# Shaping a minibinder against a DinB family protein

The target was a DinB family protein from Ignavibacteriota, and the sequence used may represent one domain of it. The site lay mostly on helices, with neighbouring loops, and mixed charged side chains with histidines and hydrophobic residues.

Target sequence: MDEYERVALELKNLLSTITQEEFTKIRDPFTKDEDCRSIQSVMKHVVAAGYRYADQFCDFLMKPKENHNYHIYNVLNAIDEFEKVIQLTSETVVGNLQMTREEIQSTLAETRWGQLNIEMMFEHAIVHILRHRRQIEKLLQSGR

The starting minibinder, 93 residues long: DREFRLFFFREFEELYEDSGYDSSSDDGDDLFMFAFLEFREFFREYWRKFEKIFGDGDFDEELLKEFRKDFREAFERWIKDFDDDDDFAKFFQ

Predicted structure:
């Protein structure tokens, strides 16, 4: 969990330097990924993925899932919603942060990436943030 | 250790970015995550070397540079084999 919070803070800090105009600007019409044409599009994806990871953590821990109703329309809203994702994840895993190796292996479940346990899913959530932080950095440089 | 894990994750992202492999789509997300799983398994021996080098004391920047170079060379060889795998390419069609 500490690693997740650290990479999330780095992304939030990056976002805090961005104007609303920069956030919504269509930066590269020639990008291969239409969902990543603006920083807003990237953050829509990041927040959606974050809630999907949180739902998977609920499934791993056999906890009830919550409905997620949100909109990403400006920088402050994106930061606020991303913080809600991190907070929800923290609340979901409270009491399970010190799992034994046996407990971790008992969470093995099918995912679209194959069979993963809760530890591997956290690792995925972490590197997903790193990937999209890089993507946002590139958009800022290229979308002048 | 948590610092080693975060270093490992950051190195993967940097090496993947430097490879120039398609990283810009939702399909690129899945490729990235599959690559991370393969990276995690394939580079297990380098993880053990890393712990041996850096687990006993302060980071030596020159040793870190040499580790990154060796790691990058192994990653580039691995990604080339990944790219040539017909079965793998079929899963992304």
């Amino acid at each position: 969990m500490d690693e997740y919070e650290r990479v999330a803070l780095e992304l939030k800090n990056l976002l805090s330097t961005i104007t609303q105009e920069e956030f919504t600007k269509i930066r590269d019409p020639f990008t291969k990924d239409e969902d990543c044409r603006s920083i807003q599009s990237v953050m829509k994806h990041v927040v959606a993925a974050g809630y999907r990871y949180a739902d998977q953590f609920c499934d791993f821990l056999m906890k009830p899932k919550e409905n997620h109703n949100y909109h990403i329309y400006n920088v402050l809203n994106a930061i606020d919603e991303f913080e809600k994702v991190i907070q929800l994840t923290s609340e979901t895993v409270v009491g399970n942060l010190q799992m034994t190796r046996e407990e971790i292996q008992s969470t093995l479940a099918e995912t679209r990436w194959g069979q993963l346990n809760i530890e591997m899913m956290f690792e995925h959530a972490i590197v997903h943030i790193l990937r999209h932080r890089r993507q946002i950095e590139k958009l800022l440089q290229s979308g002048r | 250790d948590r610092e080693f894990r975060l270093f490992f994750f950051r190195e993967f992202e940097e090496l993947y970015e430097d490879s120039g492999y398609d990283s810009s789509s939702d399909d690129g997300d899945d490729l990235f995550m599959f690559a991370f799983l393969e990276f995690r398994e394939f580079f297990r021996e380098y993880w053990r070397k890393f712990e041996k080098i850096f687990g006993d004391g302060d980071f030596d920047e020159e040793l870190l540079k040499e580790f990154r170079k060796d790691f990058r060379e192994a990653f580039e060889r691995w990604i080339k084999d990944f790219d040539d795998d017909d079965d793998f390419a079929k899963f992304f069609q």

All complex structures were predicted, and every effect on binding was judged from those models rather than measured. Each round made substitutions in the template, meaning the best design so far. Substitutions always refer to the binder, and target residues are identified as such. The starting design had no reliably modelled position on the target.

## Helix 2 and the loop before it

Round 1 made D30->T + F34->R in helix 2, and engagement with the target was predicted to be impaired. Neither design could be placed reliably, so contacts could not explain the loss.

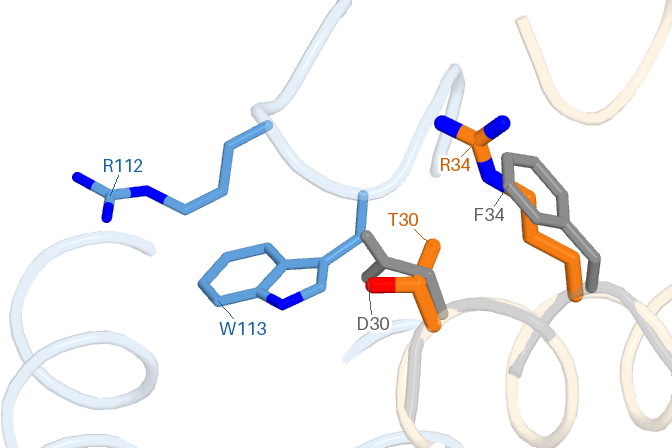
D30->T + F34->R near target R112 and W113, with old side chains gray, new ones orange and target residues blue. Throughout, dashed lines are the polar contacts of just the one model drawn; only those that persist from model to model count as bonds in the text.

With D22->Y + S24->E in the loop, round 2 was expected to compromise binding. Again there was no dependable complex to interpret, and the starting design remained the template.

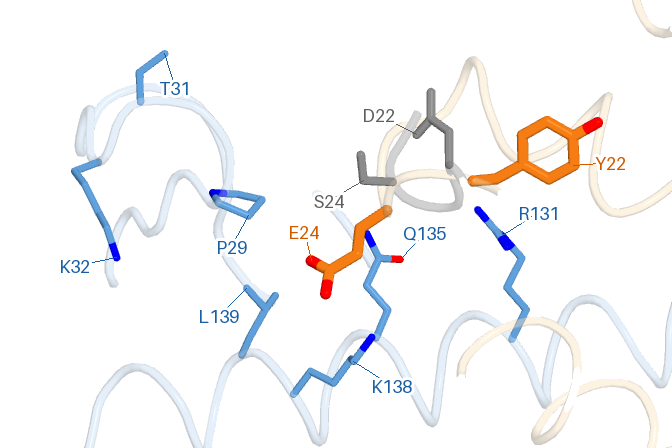
D22->Y + S24->E near target K32, R131, Q135 and K138.

In silico, S24->Y + L37->D raised affinity in round 3. The binder now took up a defined position. Y24 lay against target C36, R131 and Q135, while D37 touched target H124 and hydrogen bonded to it. Tyrosine offers more packing surface than serine, and aspartate can accept a hydrogen bond where leucine cannot, so either could have helped. Both were carried into the new template.

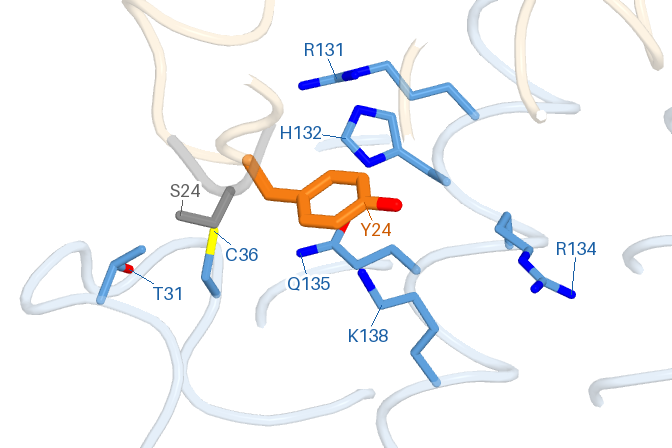
S24->Y near target C36, R131 and Q135.

## Polar contacts on both helices and the loop

Round 4 introduced E13->K + D30->Y + Q93->T, which impaired predicted engagement. In the template, E13 rested against target R131 and R134, D30 formed a salt bridge with target R112 and a hydrogen bond with target W113, and Q93 made no lasting contact. The variant could not be placed reliably, perhaps because it set lysine beside arginines and removed a charge pair.

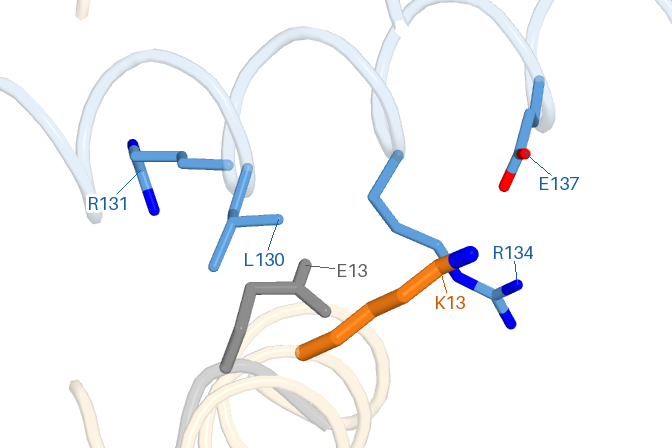
E13->K laid onto the template's pose, near target L130, R131 and R134.

D37->T + R44->K, in round 5, left modelled binding essentially untouched. T37 kept the hydrogen bond to target H124, though not the packing, suggesting that a small hydroxyl group could also serve. R44 had only grazed target E119 and E123, so little was lost when K44 made no stable contact. Some helix 1 contacts shifted, and the template was retained.

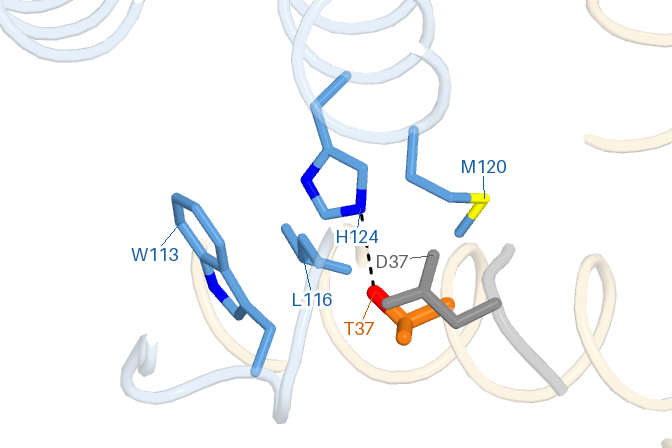
D37->T near target W113, L116, M120 and H124.

In round 6, E13->W + Y24->R sharply lowered computed affinity. Both original residues had touched target R131, and the variant had no trustworthy placement. Arginine at position 24 may have been repelled by that basic surface, while tryptophan may have been too bulky at position 13.

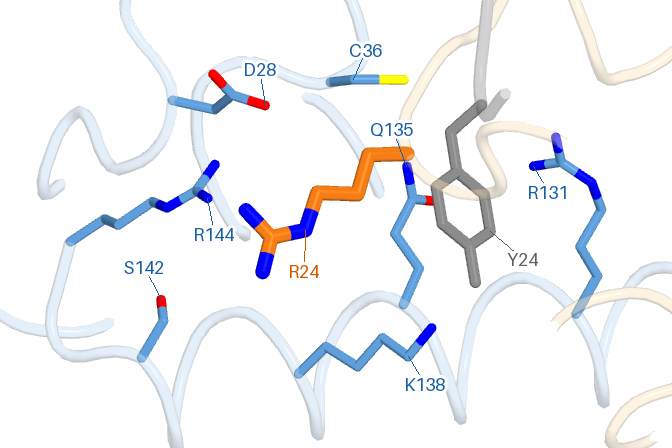
Y24->R near target C36, R131, Q135 and K138.

When the binder took on E13->A + E17->D + F34->K in round 7, predicted engagement was preserved. A13 met target L130 instead of R131 and R134, and D17 maintained the salt bridges to target R134 and K138. K34 only brushed target W113, against which F34 had rested. New contacts, including a salt bridge from binder D18 to target R134, may have offset the losses. The template did not change.

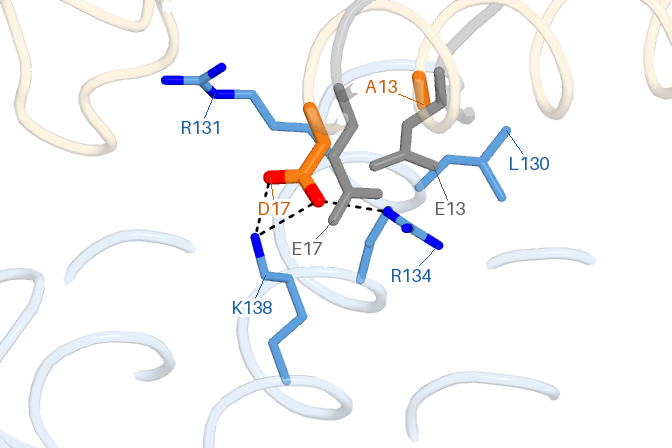
E13->A + E17->D near target L130, R131, R134 and K138.

## The hydrophobic centre and its charged borders

Round 8 combined R10->K + E13->F + M33->S, and binding was expected to be severely compromised. R10 had paired with target E10, E13 had lain beside target R131 and R134, and M33 had nestled among target W113, H124, V127 and H128. Serine would fill little of that space, but with no reliable complex the damage could not be assigned to one substitution.

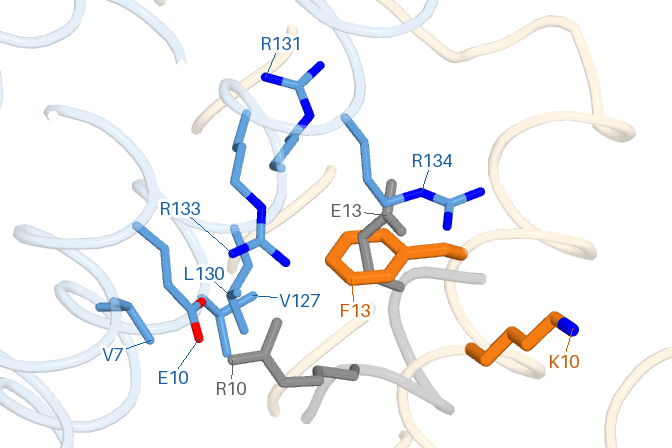
R10->K + E13->F near target E10, L130, R131, R133 and R134.

Computed affinity fell steeply with E17->Y + F32->E in round 9. The variant's position was unresolved. Tyrosine removed the charge that had paired with target R134 and K138, and glutamate replaced a ring that had covered target V127 and R131. Both the lost salt bridges and a charge beside valine were plausible costs.

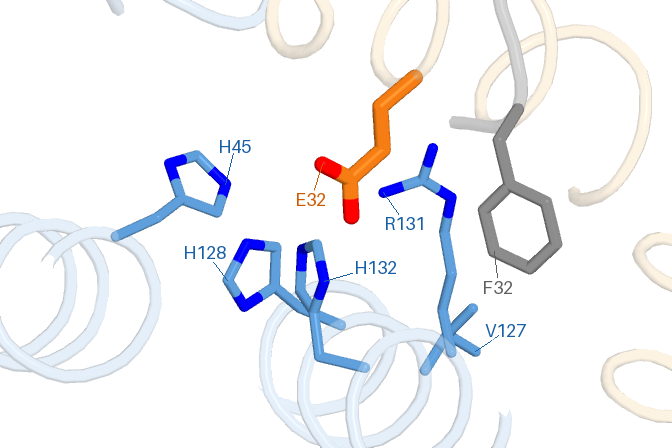
F32->E near target V127, H128 and R131.

Round 10 tried F9->R + F34->Y + R44->F, and modelled engagement was impaired. F9 had contacted target E123 and I126, F34 had leaned on target W113, and R44 had been peripheral. Arginine may have been a poor replacement for a ring beside isoleucine, although no dependable structure was available to show this.

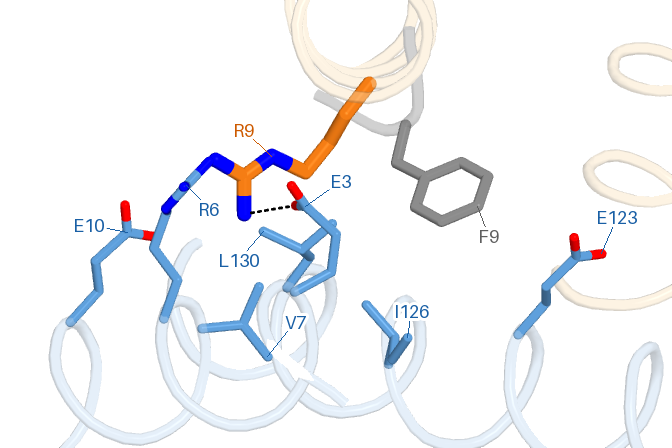
F9->R near target E3, E123 and I126.

With D22->Y + D30->M + Q93->D in round 11, predicted binding was about the same. Y22 gave up the salt bridge to target R131, and position 93 still made no lasting contact. M30 traded polar bonds with target R112 and W113 for packing against them, while binder F34 lost its contact with that tryptophan. These charge pairs seemed replaceable, but the substitutions were not kept.

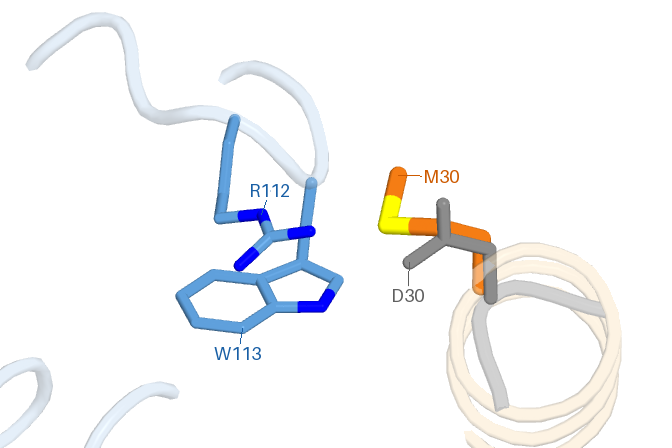
D30->M near target R112 and W113.

In silico, E17->D + M33->F + F34->K did not appreciably alter affinity in round 12. F33 touched the same target residues as methionine, D17 held the existing salt bridges, and K34 let go of target W113. Position 33 apparently accepted another hydrophobic side chain, and the ring at 34 looked dispensable. The template stayed.

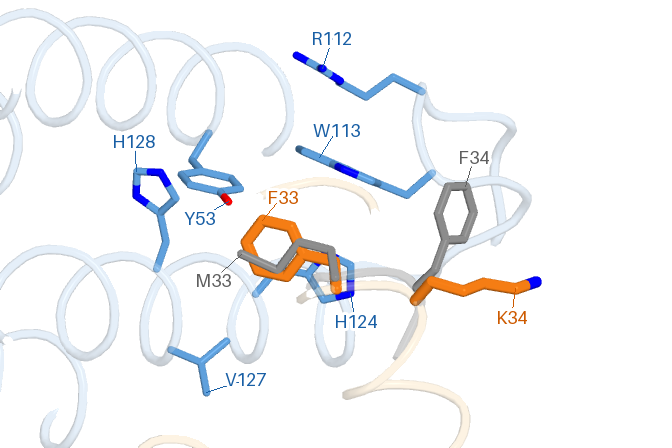
M33->F + F34->K near target W113, H124, V127 and H128.

Round 13 made E17->D + F36->R, and engagement was predicted to be greatly impaired. F36 had sat against target E123, H124 and V127, and the variant had no well-defined placement. Since E17->D had been tolerated in rounds 7 and 12, the likelier cause was replacing this central ring with a charged side chain.

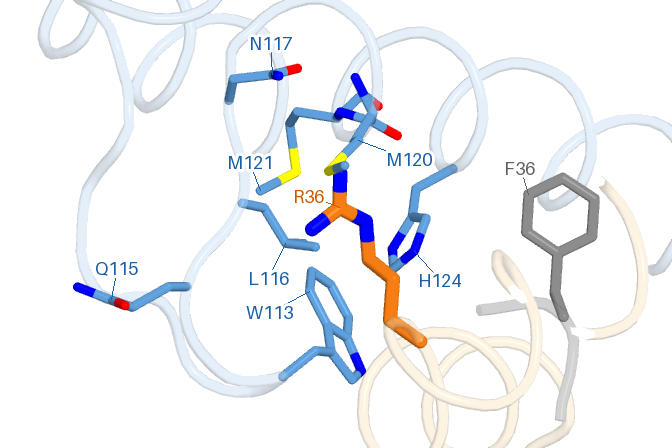
F36->R laid onto the template's pose, near target W113, L116, M120 and H124.

R10->L + F34->M was expected to compromise binding in round 14. The complex became uncertain. Leucine could not reproduce the salt bridge from R10 to target E10, which seemed the more probable cost, because earlier variants had tolerated losing the contact between F34 and target W113.

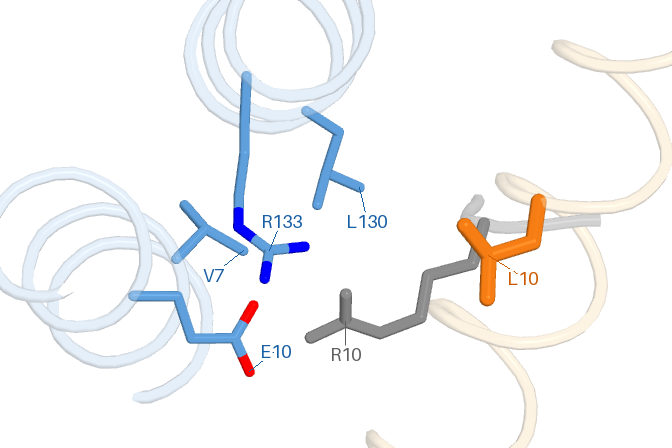
R10->L laid onto the template's pose, near target V7, E10, L130 and R133.

In round 15, E17->R + D29->H + M33->Y lowered computed affinity. D29 had hydrogen bonded to target H45, H128 and H132 and paired with target R131, an arrangement histidine would struggle to copy. Arginine at 17 would face target R134 and K138, and tyrosine would bring a hydroxyl into the space M33 had filled. Any of these could have mattered, and the variant could not be positioned with confidence.

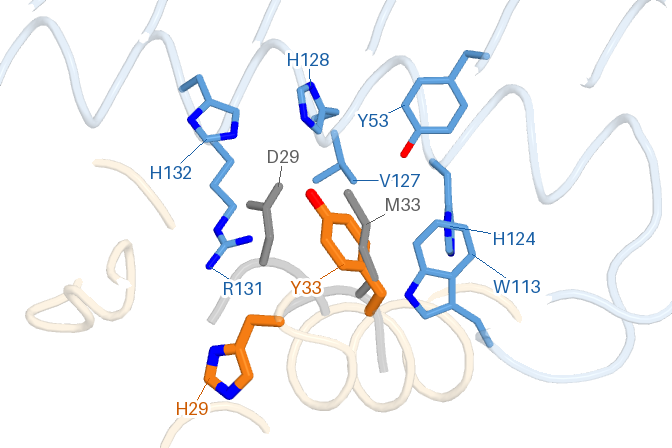
D29->H + M33->Y near target W113, H124, H128, R131 and H132.

## Helix 1 and its neighbouring contacts

Round 16 introduced E3->R + F9->W + F32->M, impairing predicted engagement. Binder E3 had formed a salt bridge with target R6, so reversing its charge may have caused repulsion. The other substitutions altered side chains that had fitted against target I126 and V127, respectively. No reliable complex emerged to separate these effects.

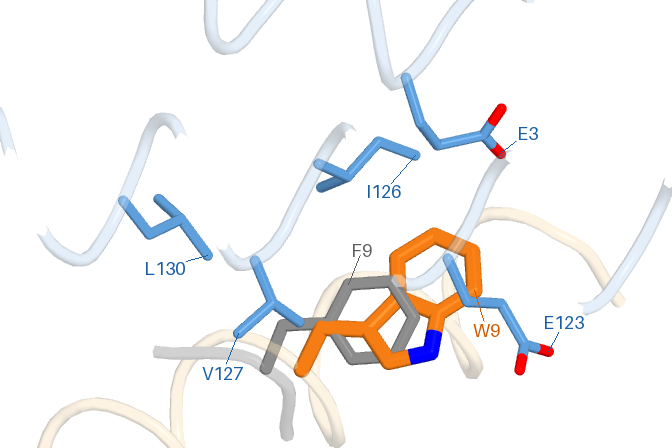
F9->W near target E3, E123, I126 and V127.

With F9->Y + E17->D + M33->L in round 17, binding was predicted to improve. Y9 retained the contacts with target E123 and I126, reached target E3 and V127, and added a hydrogen bond to target E123. D17 kept its salt bridges, while L33 touched target W113 and H124 but no longer V127 or H128. Binder D22 also gained a salt bridge to target K138. The tyrosine hydroxyl offered an attractive explanation, though it was never tested alone. This variant became the template.

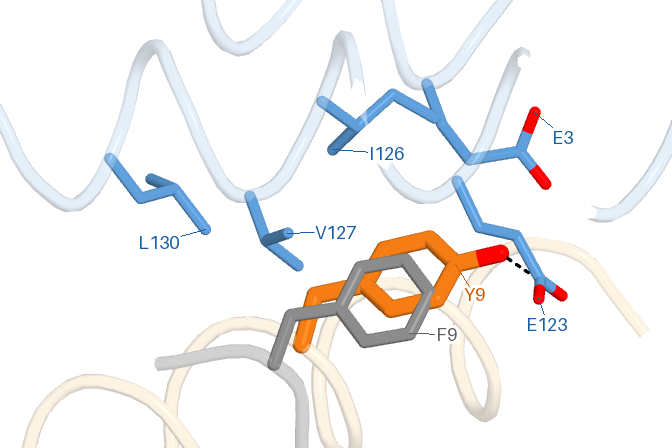
F9->Y near target E3, E123, I126 and V127.

In silico, R2->S + L6->M + A74->V raised affinity in round 18. Where R2 had simply rested against target D2 and E3, S2 hydrogen bonded to them. M6 kept leucine's contact with target E3 and exchanged target R6 for V7, a plausible partner for a flexible hydrophobic chain. Position 74, in helix 3, made no lasting target contact before or after, so contacts could not explain any contribution from it. All three substitutions were carried forward.

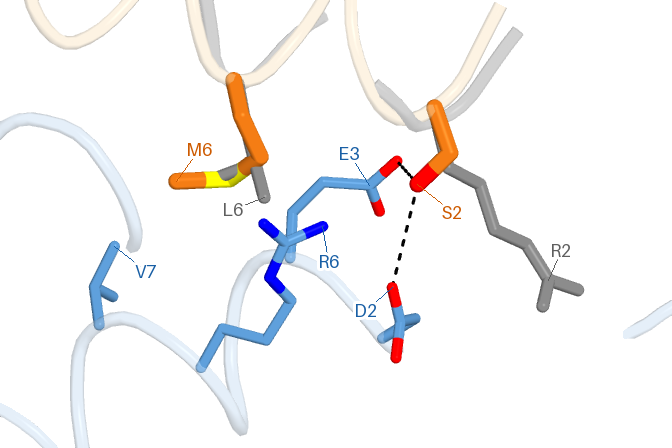
R2->S + L6->M near target D2, E3, R6 and V7.

When the binder took on E14->D + D17->G + D37->G in round 19, modelled engagement was greatly impaired. D14 turned a glancing contact with target R134 into a salt bridge. However, G17 lost the bridge to target K138, G37 lost the hydrogen bond to target H124, and binder Y24 and G28 lost contacts with target R131. Glycine removed useful side chains and may also have loosened both helices. The template was retained.

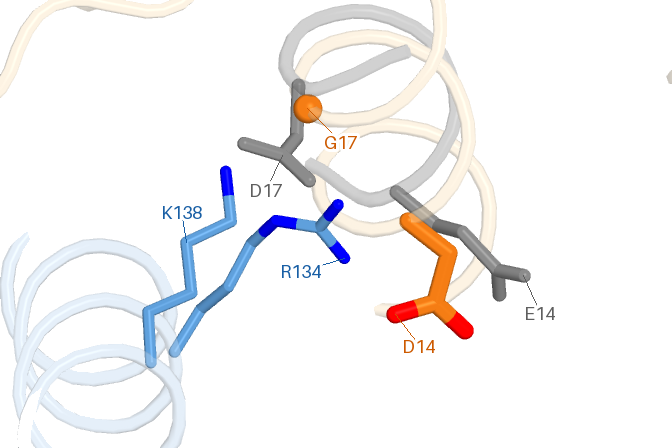
E14->D + D17->G near target R134 and K138.

## The assembled interface

The best design came from round 18 and was predicted to bind far better than the start. It carried R2->S + L6->M + F9->Y + E17->D + S24->Y + M33->L + L37->D + A74->V.

Final sequence: DSEFRMFFYREFEELYDDSGYDSYSDDGDDLFLFAFDEFREFFREYWRKFEKIFGDGDFDEELLKEFRKDFREVFERWIKDFDDDDDFAKFFQ

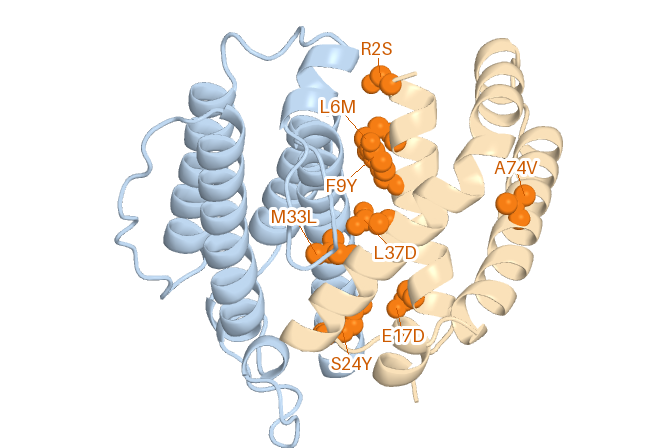
The final complex, with the target pale blue, the binder pale orange and side chains that differ from the start as orange spheres.

The predictions favored a hydrophobic centre, with binder F32, L33 and F36 covering target W113, H124 and V127. Methionine or phenylalanine also served at 33. Tyrosines flanked this centre, at 9 against target E123 and I126, and at 24 against target C36, R131 and Q135.

Around it, they favored complementary polar groups: an acid at 17 for target R134 and K138, aspartate at 29 for the target's histidine cluster, aspartate or threonine at 37 for target H124, and arginine at 10 for target E10. Binder S2, E3 and M6 suited the target's N-terminal helix, while positions 22, 30 and 34 appeared more permissive.

Because substitutions came in groups, these preferences remained inferences. On that footing, the predictions argued against charges at 32 or 36, serine at 33, large aromatics at 13, positive charges at 13, 17 or 24, and glycine at the helical contact positions 17 and 37.